User: The target is an Lrp/AsnC family transcriptional regulator from an unclassified Cognatiyoonia.

Target sequence: MLDHTDRAILRQLQTDPTLSMPELAERVNSTPVRVTRRVERLSTDGVILGQEAIIDWRALGYAVHVSLRITLDKTVTRAFDDFLAAARAVPEVLEIQTFLGRVDVRLSLIAKDLADYQRLYRDRILTLPHIADIEALMDVANVKSDRSIPL

Starting minibinder: SPPAAEHLVEIRVRFDPARDEIEVTSFALDGEERPARMVLLPDGTLPVDMEPPPDLPAAELDRILAAIRDALRKLRPVLERHGRMEIRMTVS

Backbone model:
């Protein structure tokens, strides 16, 4: 059963999930001990199902993020199933998204640098079955050049 | 001390198998698309024909162009297999 305080806590956490227990208590006119117990009960009761951290991969030393949009060979009956089974086995793939109406898949992946991405592409992506086309959007952080280009 | 200069570079690139070249088909700097002819040759050089941006120091343009060349050299084996890519780079 959710009371007024429980609902106030949930509203604040939806607005700002980074609130500390003292900050949350202040916002709902309670104490940190009471709020902590309420949040723990809400989690135990299945009202709060979890939290997900958003991680800046660049802080972990990953300079390259790639979104691959893949078109599968539509002449192959099991292309979608075979591709997904193989793609799920690639540790460097962070996300797999599928689209209705077309056999299109988006893979999200990270690499430490461009050379690491070249290795990942050669060893993990090119081995995926039934690819007809790939379009890539690559984000590369903090590129520094060692050389001048003659103009 | 000089302020840190950071530039957003956005390019679209295509591999031309007939010439064994990587053509830069669009170039934008800090959100502004700019006319430029850039082609990575098989020997790894990047001839560039563009009008220098009037508010950009030549040393900064040189750094940007060198970053593009280095990225395309590293990405050549990928581009040879699938031909096209959009690349966004932060260059400092």
């Amino acid at each position: 059963m959710l009371d007024h305080t429980d609902r106030a806590i949930l509203r604040q956490l939806q607005t700002d999930p980074t609130l500390s227990m003292p900050e949350l208590a202040e916002r709902v006119n309670s104490t940190p001990v009471r709020v902590t117990r309420r949040v723990e009960r809400l989690s135990t009761d299945g009202v709060i199902l979890g939290q997900e951290a958003i991680i800046d991969w660049r802080a972990l030393g990953y300079a390259v993020h790639v979104s691959l949009r893949i078109t599968l060979d539509k002449t192959v009956t099991r292309a979608f199933d075979d591709f997904l089974a193989a793609a799920r086995a690639v540790p460097e793939v962070l996300e797999i998204q599928t689209f209705l109406g077309r056999v299109d898949v988006r893979l999200s992946l990270i690499a430490k640098d461009l050379a690491d991405y070249q290795r990942l592409y050669r060893d993990r992506i090119l081995t995926l079955p039934h690819i007809a086309d790939i379009e890539a959007l690559m984000d590369v952080a903090n590129v520094k050049s060692d050389r001048s280009i003659p103009l | 001390s000089p302020p840190a200069a950071e530039h957003l570079v956005e390019i679209r690139v295509r591999f031309d198998p007939a010439r064994d070249e990587i053509e830069v088909t669009s170039f934008a700097l800090d959100g502004e698309e700019r006319p430029a002819r850039m082609v990575l040759l098989p020997d790894g050089t990047l001839p560039v024909d563009m009008e220098p941006p009037p508010d950009l120091p030549a040393a900064e343009l040189d750094r940007i162009l060198a970053a593009i060349r280095d990225a395309l050299r590293k990405l050549r084996p990928v581009l040879e297999r699938h031909g096209r890519m959009e690349i966004r780079m932060t260059v400092s």

Model: Every structure and binding effect described here is computed, and none is measured.

User: Suppose someone swaps in L75→F + M89→L on the binder. Helix residue L75 rests on target L114 and M138, and strand residue M89 on target V140 and V143. Is that an upgrade?

Model: No, a large predicted downgrade, so the start remains the running best. The mutant has no reliable bound structure. Both replacements stay hydrophobic, which suggests shape matters at one or both sites.

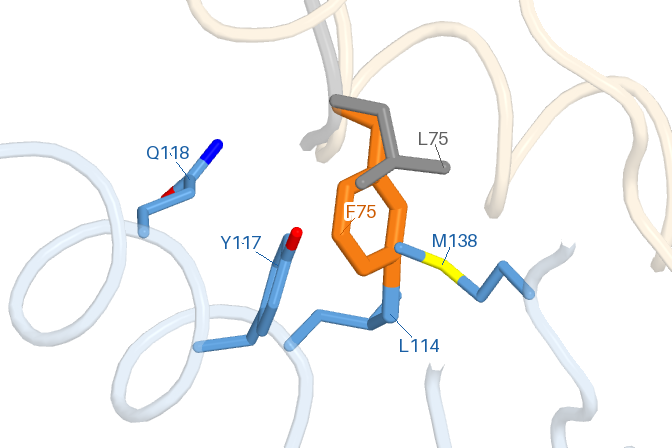
L75→F near target L114, Y117, Q118 and M138, with the old side chain gray, the new one orange and target residues blue. These views use one predicted model apiece and draw its polar contacts as dashes; the text goes by what most predictions agree on, which may be fewer bonds.

User: How should I22→V + R81→Y + H82→F rank against the running best? I22 has no steady target contact, R81 touches target L126, and loop residue H82 lies against target Y121 and I134, hydrogen bonding to Y121.

Model: Above it in predicted binding, so all three are carried forward. V22 makes no steady contact either, and Y81 keeps target L126. F82 gives up Y121 but spreads across target L126, I131, A132, D133 and I134, while binder A67 leaves target V143. Aromatic rings plausibly suit this largely nonpolar patch, though no replacement is isolated.

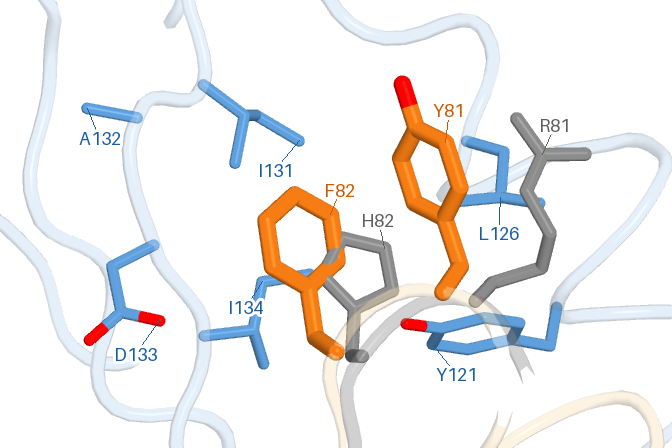
H82→F and R81→Y near target Y121, L126 and I131 to I134.

User: Binder R63, in the helix, and I87, in the strand, only graze the target, at S145 and at M138 and V140 respectively. Does R63→M + I87→T weaken the predicted interaction?

Model: Yes, sharply in the prediction, with no dependable placement on the target. Such faint contacts don't explain it. Perhaps I87 supports the binder's own fold, which polar threonine would do less well.

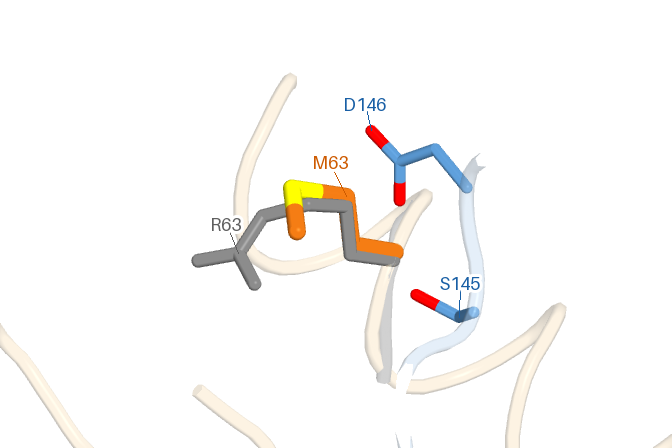
R63→M near target S145 and D146, overlaid on the earlier pose.

User: Before I order K74→A + M85→F, is it expected to hurt binding? Helix residue K74 leans on target L114, and strand residue M85 on target A136 and M138.

Model: Yes, predicted binding suffers badly. A74 still touches L114 and F85 adds target Y117, while binder R88 stops packing against target D139. The rigid ring may shift the strand, or alanine may cover L114 too thinly.

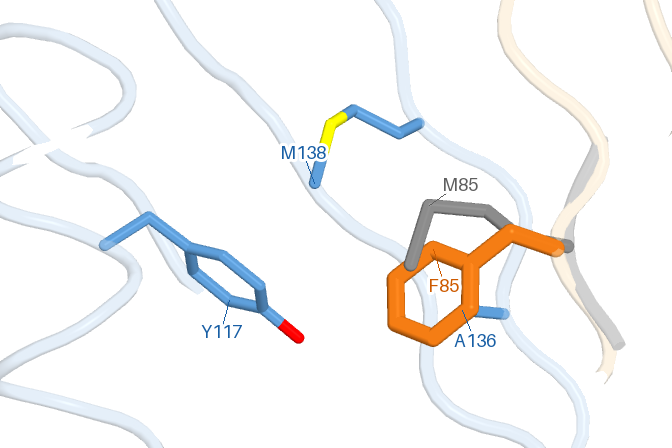
M85→F near target Y117, A136 and M138.

User: Is F82→M + E86→W + T90→F predicted to bind more weakly or more strongly? F82 covers target L126 and I131 to I134. E86 touches target L137 and pairs its backbone with A136 and M138, as T90 does with target V140, N142 and V143.

Model: Much more weakly, by prediction, and no trustworthy complex emerges. Those backbone hydrogen bonds join a binder strand to a target strand. Two bulky rings might disturb the pairing, and the ring at 82 is lost too.

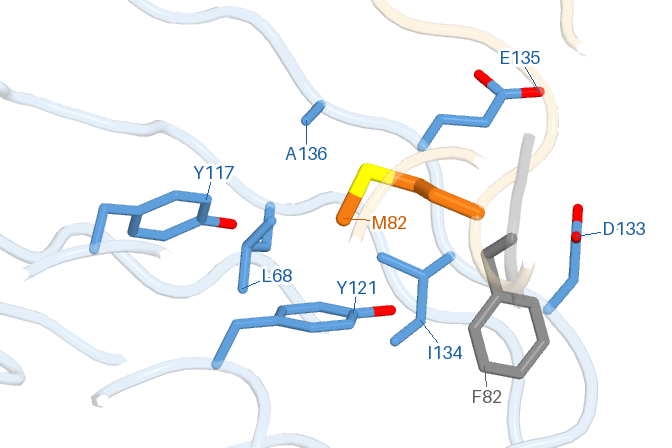
F82→M near target L68, Y117, Y121 and D133 to A136.

User: Is K74→Q + R84→N an upgrade? K74 touches target L114, and strand residue R84 forms salt bridges with target D133 and E135.

Model: No, the prediction is more of a wash, and the running best stays. Q74 keeps L114. N84 loses both salt bridges but gains a backbone hydrogen bond to target A136. That bond may compensate, or the bridges may be worth little, as is common for charge pairs exposed to water.

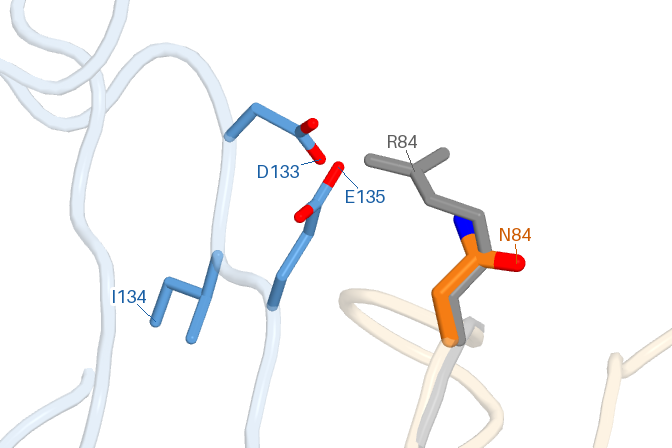
R84→N near target D133, I134 and E135.

User: Where does I87→R + R88→E rank? I87 brushes target M138 and V140, while R88 pairs its backbone with both and forms a salt bridge with target D139.

Model: Far below the running best in predicted binding, without a credible docked structure. Glutamate could repel D139, and arginine at 87 may put a charge where the strand needs a nonpolar group.

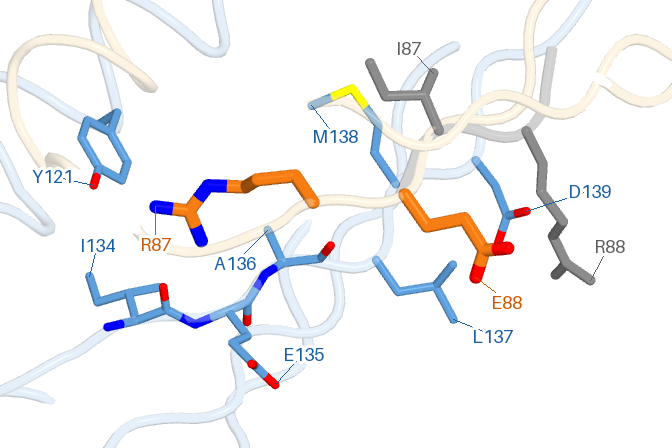
R88→E and I87→R near target Y121 and I134 to D139, overlaid on the earlier pose.

User: Does L75→V + F82→M + R84→E weaken the modelled interaction? L75 sits on target L114 and M138, F82 on the patch around target I131, and R84 bridges to target D133 and E135.

Model: Yes, the modelled interaction is far weaker and its geometry uncertain. Valine shortens a hydrophobic contact, methionine removes a ring, and glutamate faces two acids. Any of these could contribute.

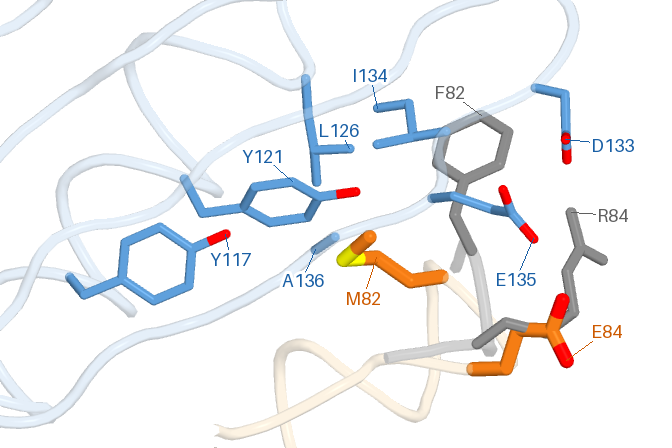
F82→M and R84→E near target Y117, Y121, L126 and D133 to A136.

User: Would V78→E + R84→A + S92→N hurt predicted binding? Helix residue V78 nestles against target Y117, Q118 and Y121. R84 pairs with target D133 and E135, and terminal S92 hydrogen bonds to target N142 and V143.

Model: Yes, binding is expected to suffer greatly, and the binder finds no clear position. Since asparagine at 84 appears tolerable, I suspect the charge at 78, which would be costly to bury against two tyrosines.

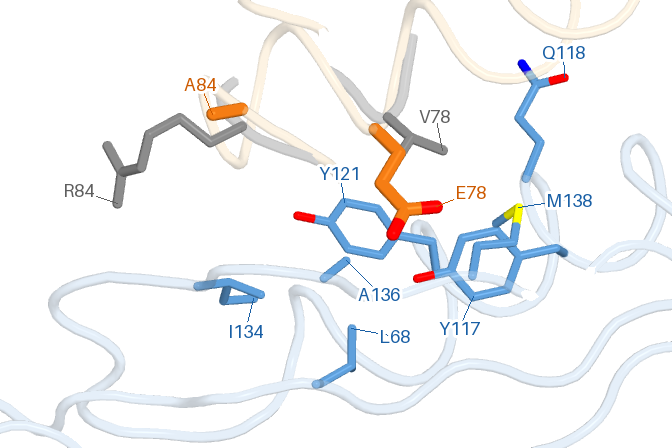
V78→E and R84→A near target Y117, Q118, Y121, I134 and M138, overlaid on the earlier pose.

User: Is K74→I + V91→M expected to bind more weakly or more strongly? K74 lies on target L114, and V91, at the strand's end, hardly reaches target V143.

Model: More strongly, the prediction says, and this becomes the running best. I74 keeps L114, and M91 now packs against V143. Isoleucine probably gives the target's leucine a better nonpolar partner, and methionine has the reach valine lacks. Either could supply the gain.

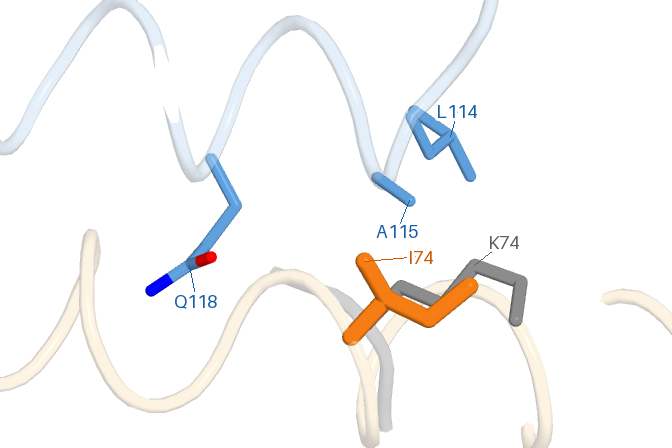
K74→I near target L114, A115 and Q118.

User: Suppose someone tries R63→S + I74→F. R63 now rests on target S145, and I74 on target L114. Is that an upgrade?

Model: No, a steep predicted downgrade. S63 loses steady contact. F74 keeps L114 and adds target A115 and a backbone hydrogen bond to target Q118, but binder P77 and V78 leave Q118. Binder F82 trades target I131 for L68 and A136. The larger ring may displace the helix, though losing R63 could also matter.

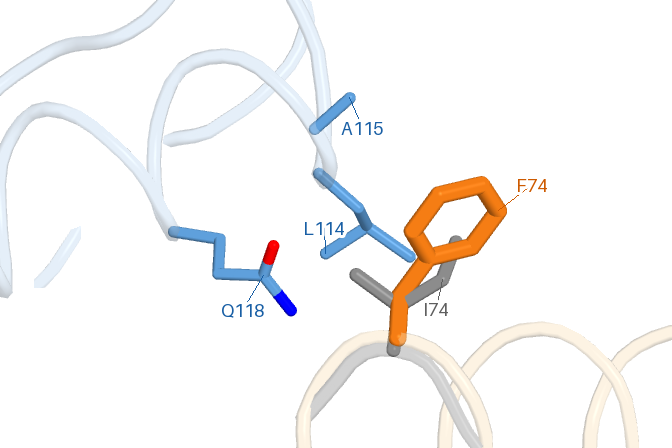
I74→F near target L114, A115 and Q118.

User: How does A71→V + V78→L + F82→M rank? Helix residue A71 skims target L114, V78 meets target Y117, Q118 and Y121, and F82 spans target L126 and I131 to I134.

Model: Far below the running best, as computed. V71 packs against L114 and binder I74 gains a backbone hydrogen bond to Q118, but L78 and binder P77 lose Q118. M82 holds only target Y121, I134 and A136, and binder M89 leaves target V140. Extra bulk on the helix and a vacated patch at 82 may both cost.

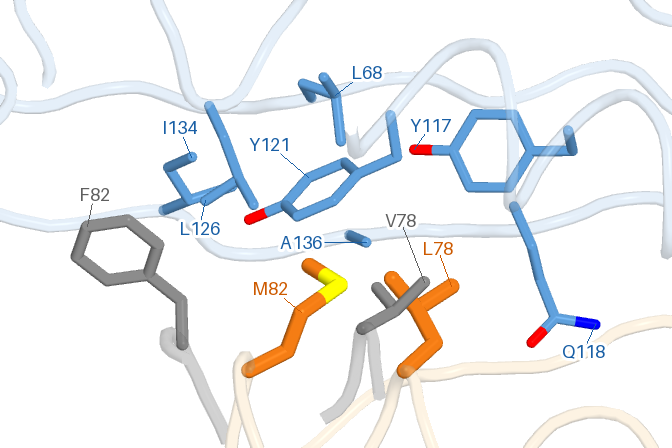
F82→M and V78→L near target Y117, Q118, Y121, L126, I134 and A136.

User: Does V78→A + Y81→F + R88→Y weaken the computed interaction? V78 sits against target Y117, Q118 and Y121, Y81 against target L126, and R88 bridges to target D139.

Model: Yes, greatly in the model, which gives no convincing bound arrangement. Alanine could leave a gap by the tyrosines, and Y88 cannot form the salt bridge. The effect of dropping the hydroxyl at 81 can't be separated.

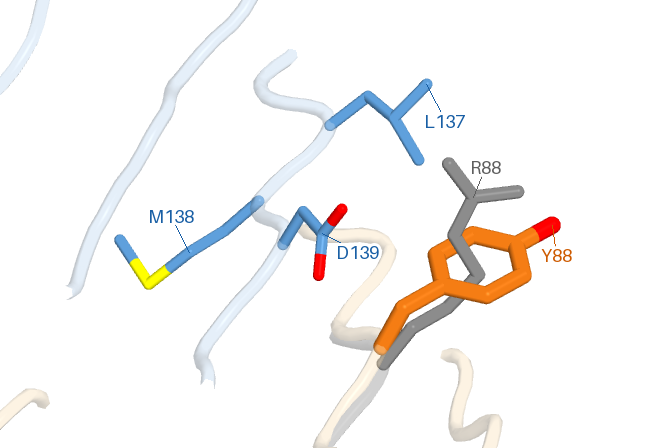
R88→Y near target L137, M138 and D139.

User: Before I order A4→S + F82→M + E86→D, is it expected to hurt binding? Loop residue A4 has no steady contact, F82 covers the patch around target I131, and E86 touches target L137 while pairing with A136 and M138.

Model: Yes, predicted binding falls a long way, leaving the placement unresolved. Aspartate is shorter and generally less suited to strands than glutamate. Methionine at 82 is again suspect, but always comes with other replacements.

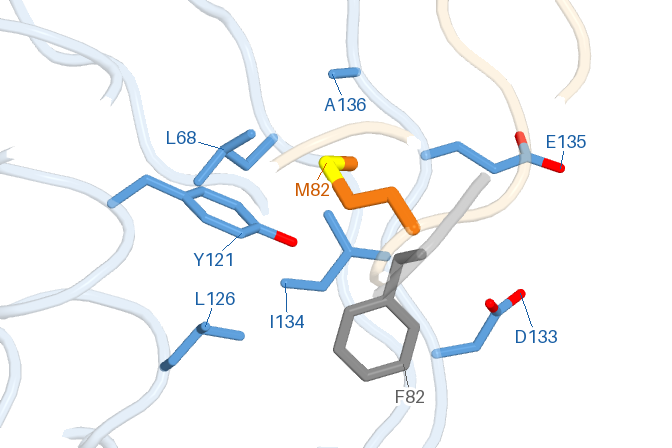
F82→M near target L68, Y121, L126 and D133 to A136, overlaid on the earlier pose.

User: Would predicted binding be weaker or stronger with Y81→E + E86→D + R88→E? Y81 rests on target L126, E86 pairs with target A136 and M138, and R88 with target M138 and V140, also bridging to D139.

Model: Much weaker, going by the prediction. E81 scarcely reaches L126. D86 gains a salt bridge with target R69, but sits near target E135 and loses its M138 bond. E88 touches target L137 but loses D139 and V140, and binder S92 lets go of target V143. Added negative charge beside an acidic strand seems to loosen the pairing.

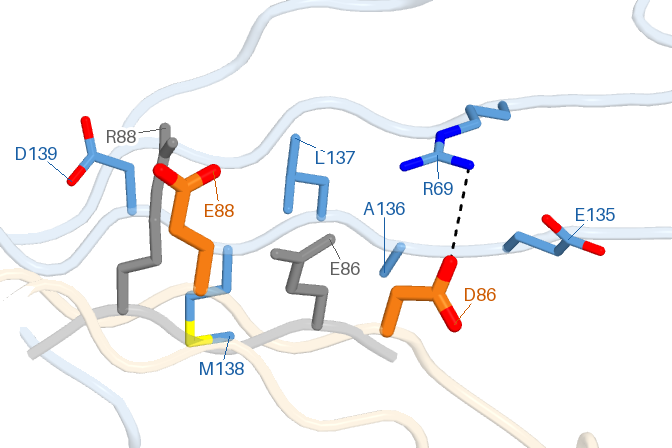
E86→D and R88→E near target R69 and E135 to D139.

User: Is A4→L + R63→L + R88→Y an upgrade? A4 makes no lasting contact, R63 touches target S145, and R88 bridges to target D139.

Model: No, a major predicted downgrade, with no well-defined complex. Every mutant lacking R88 fares poorly, which suggests its charge matters, although the same pattern holds for R63.

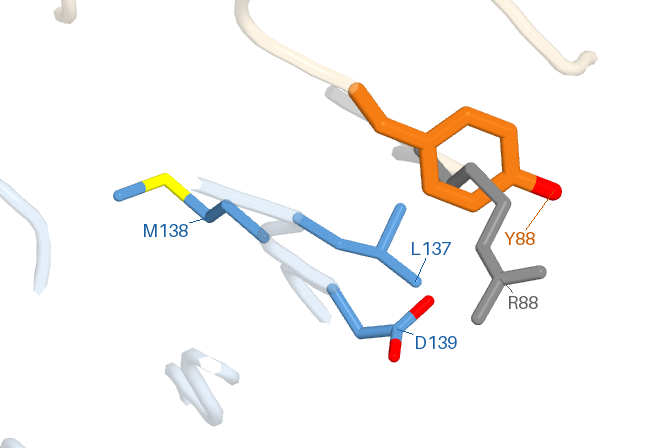
R88→Y near target L137, M138 and D139, overlaid on the earlier pose.

User: Where does A4→N + F82→L rank? A4 has no steady partner, while F82 lies across target L126 and I131 to I134.

Model: Far below the running best in computed binding. N4 makes no steady contact, L82 retains only I134, and binder R84 stops packing against target E135. With position 4 off the interface, this is the clearest hint that the patch favors phenylalanine's broad face over an aliphatic chain.

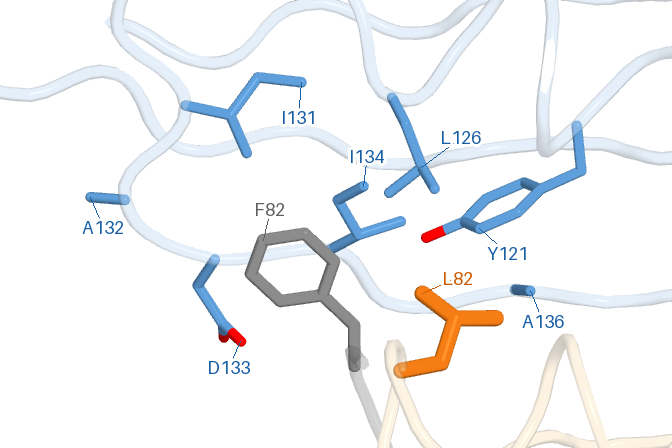
F82→L near target Y121, L126, I131 to I134 and A136.

User: Does R63→Y + L75→Q + S92→A weaken the predicted interaction? R63 touches target S145, L75 sits on target L114 and M138, and S92 pairs its backbone with target V143.

Model: Yes, severely in the prediction, and no bound structure can be trusted. Alanine can still make a backbone bond, so a polar amide between two nonpolar target residues is a likelier cause, with R63→Y also possible.

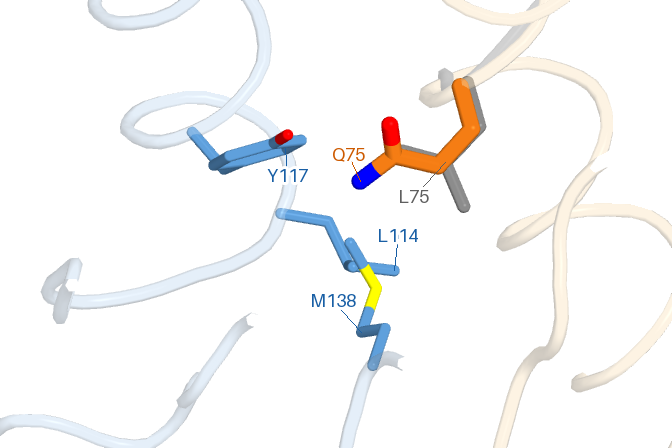
L75→Q near target L114, Y117 and M138, overlaid on the earlier pose.

User: Which design is best overall, and what does this target want?

Model: The best carries I22→V + K74→I + R81→Y + H82→F + V91→M. It is predicted to bind far better than the start, with a confidently modelled interface.

Final sequence: SPPAAEHLVEIRVRFDPARDEVEVTSFALDGEERPARMVLLPDGTLPVDMEPPPDLPAAELDRILAAIRDALRILRPVLEYFGRMEIRMTMS

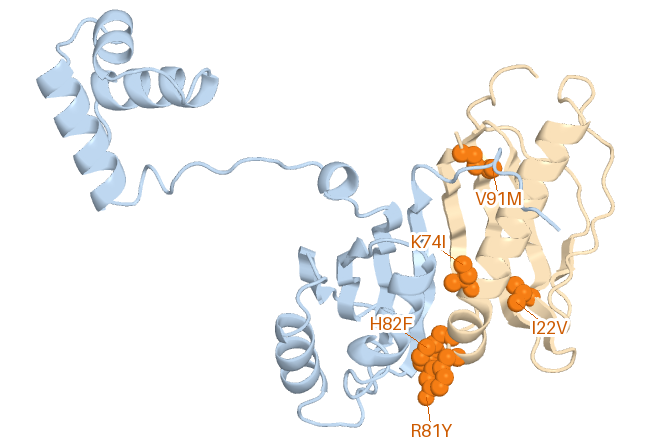
The whole final complex, with the target pale blue, the binder pale orange and side chains that differ from the start as orange spheres.

The predictions favor a binder strand paired with target A136 to V143 through the backbones of E86, R88, T90 and S92. Along it, they favor methionines at 85, 89 and 91 against nonpolar target residues, isoleucine at 87, and arginine at 88 opposite target D139. The salt bridges from R84 look dispensable.

On the binder's helix, they favor medium-sized hydrophobic side chains: I74 and L75 over target L114, and V78 against target Y117, Q118 and Y121. R63 by target S145 seems worth keeping. Aromatic Y81 and F82 suit target L126, with F82 also covering I131 to I134.

They disfavor added acids facing the target's acidic strand, polar groups at 75, 78 or 87, aliphatic substitutes for F82, and new rings at 74, 75, 85, 86, 88 or 90. Because every mutant combines replacements, each of these preferences is an inference.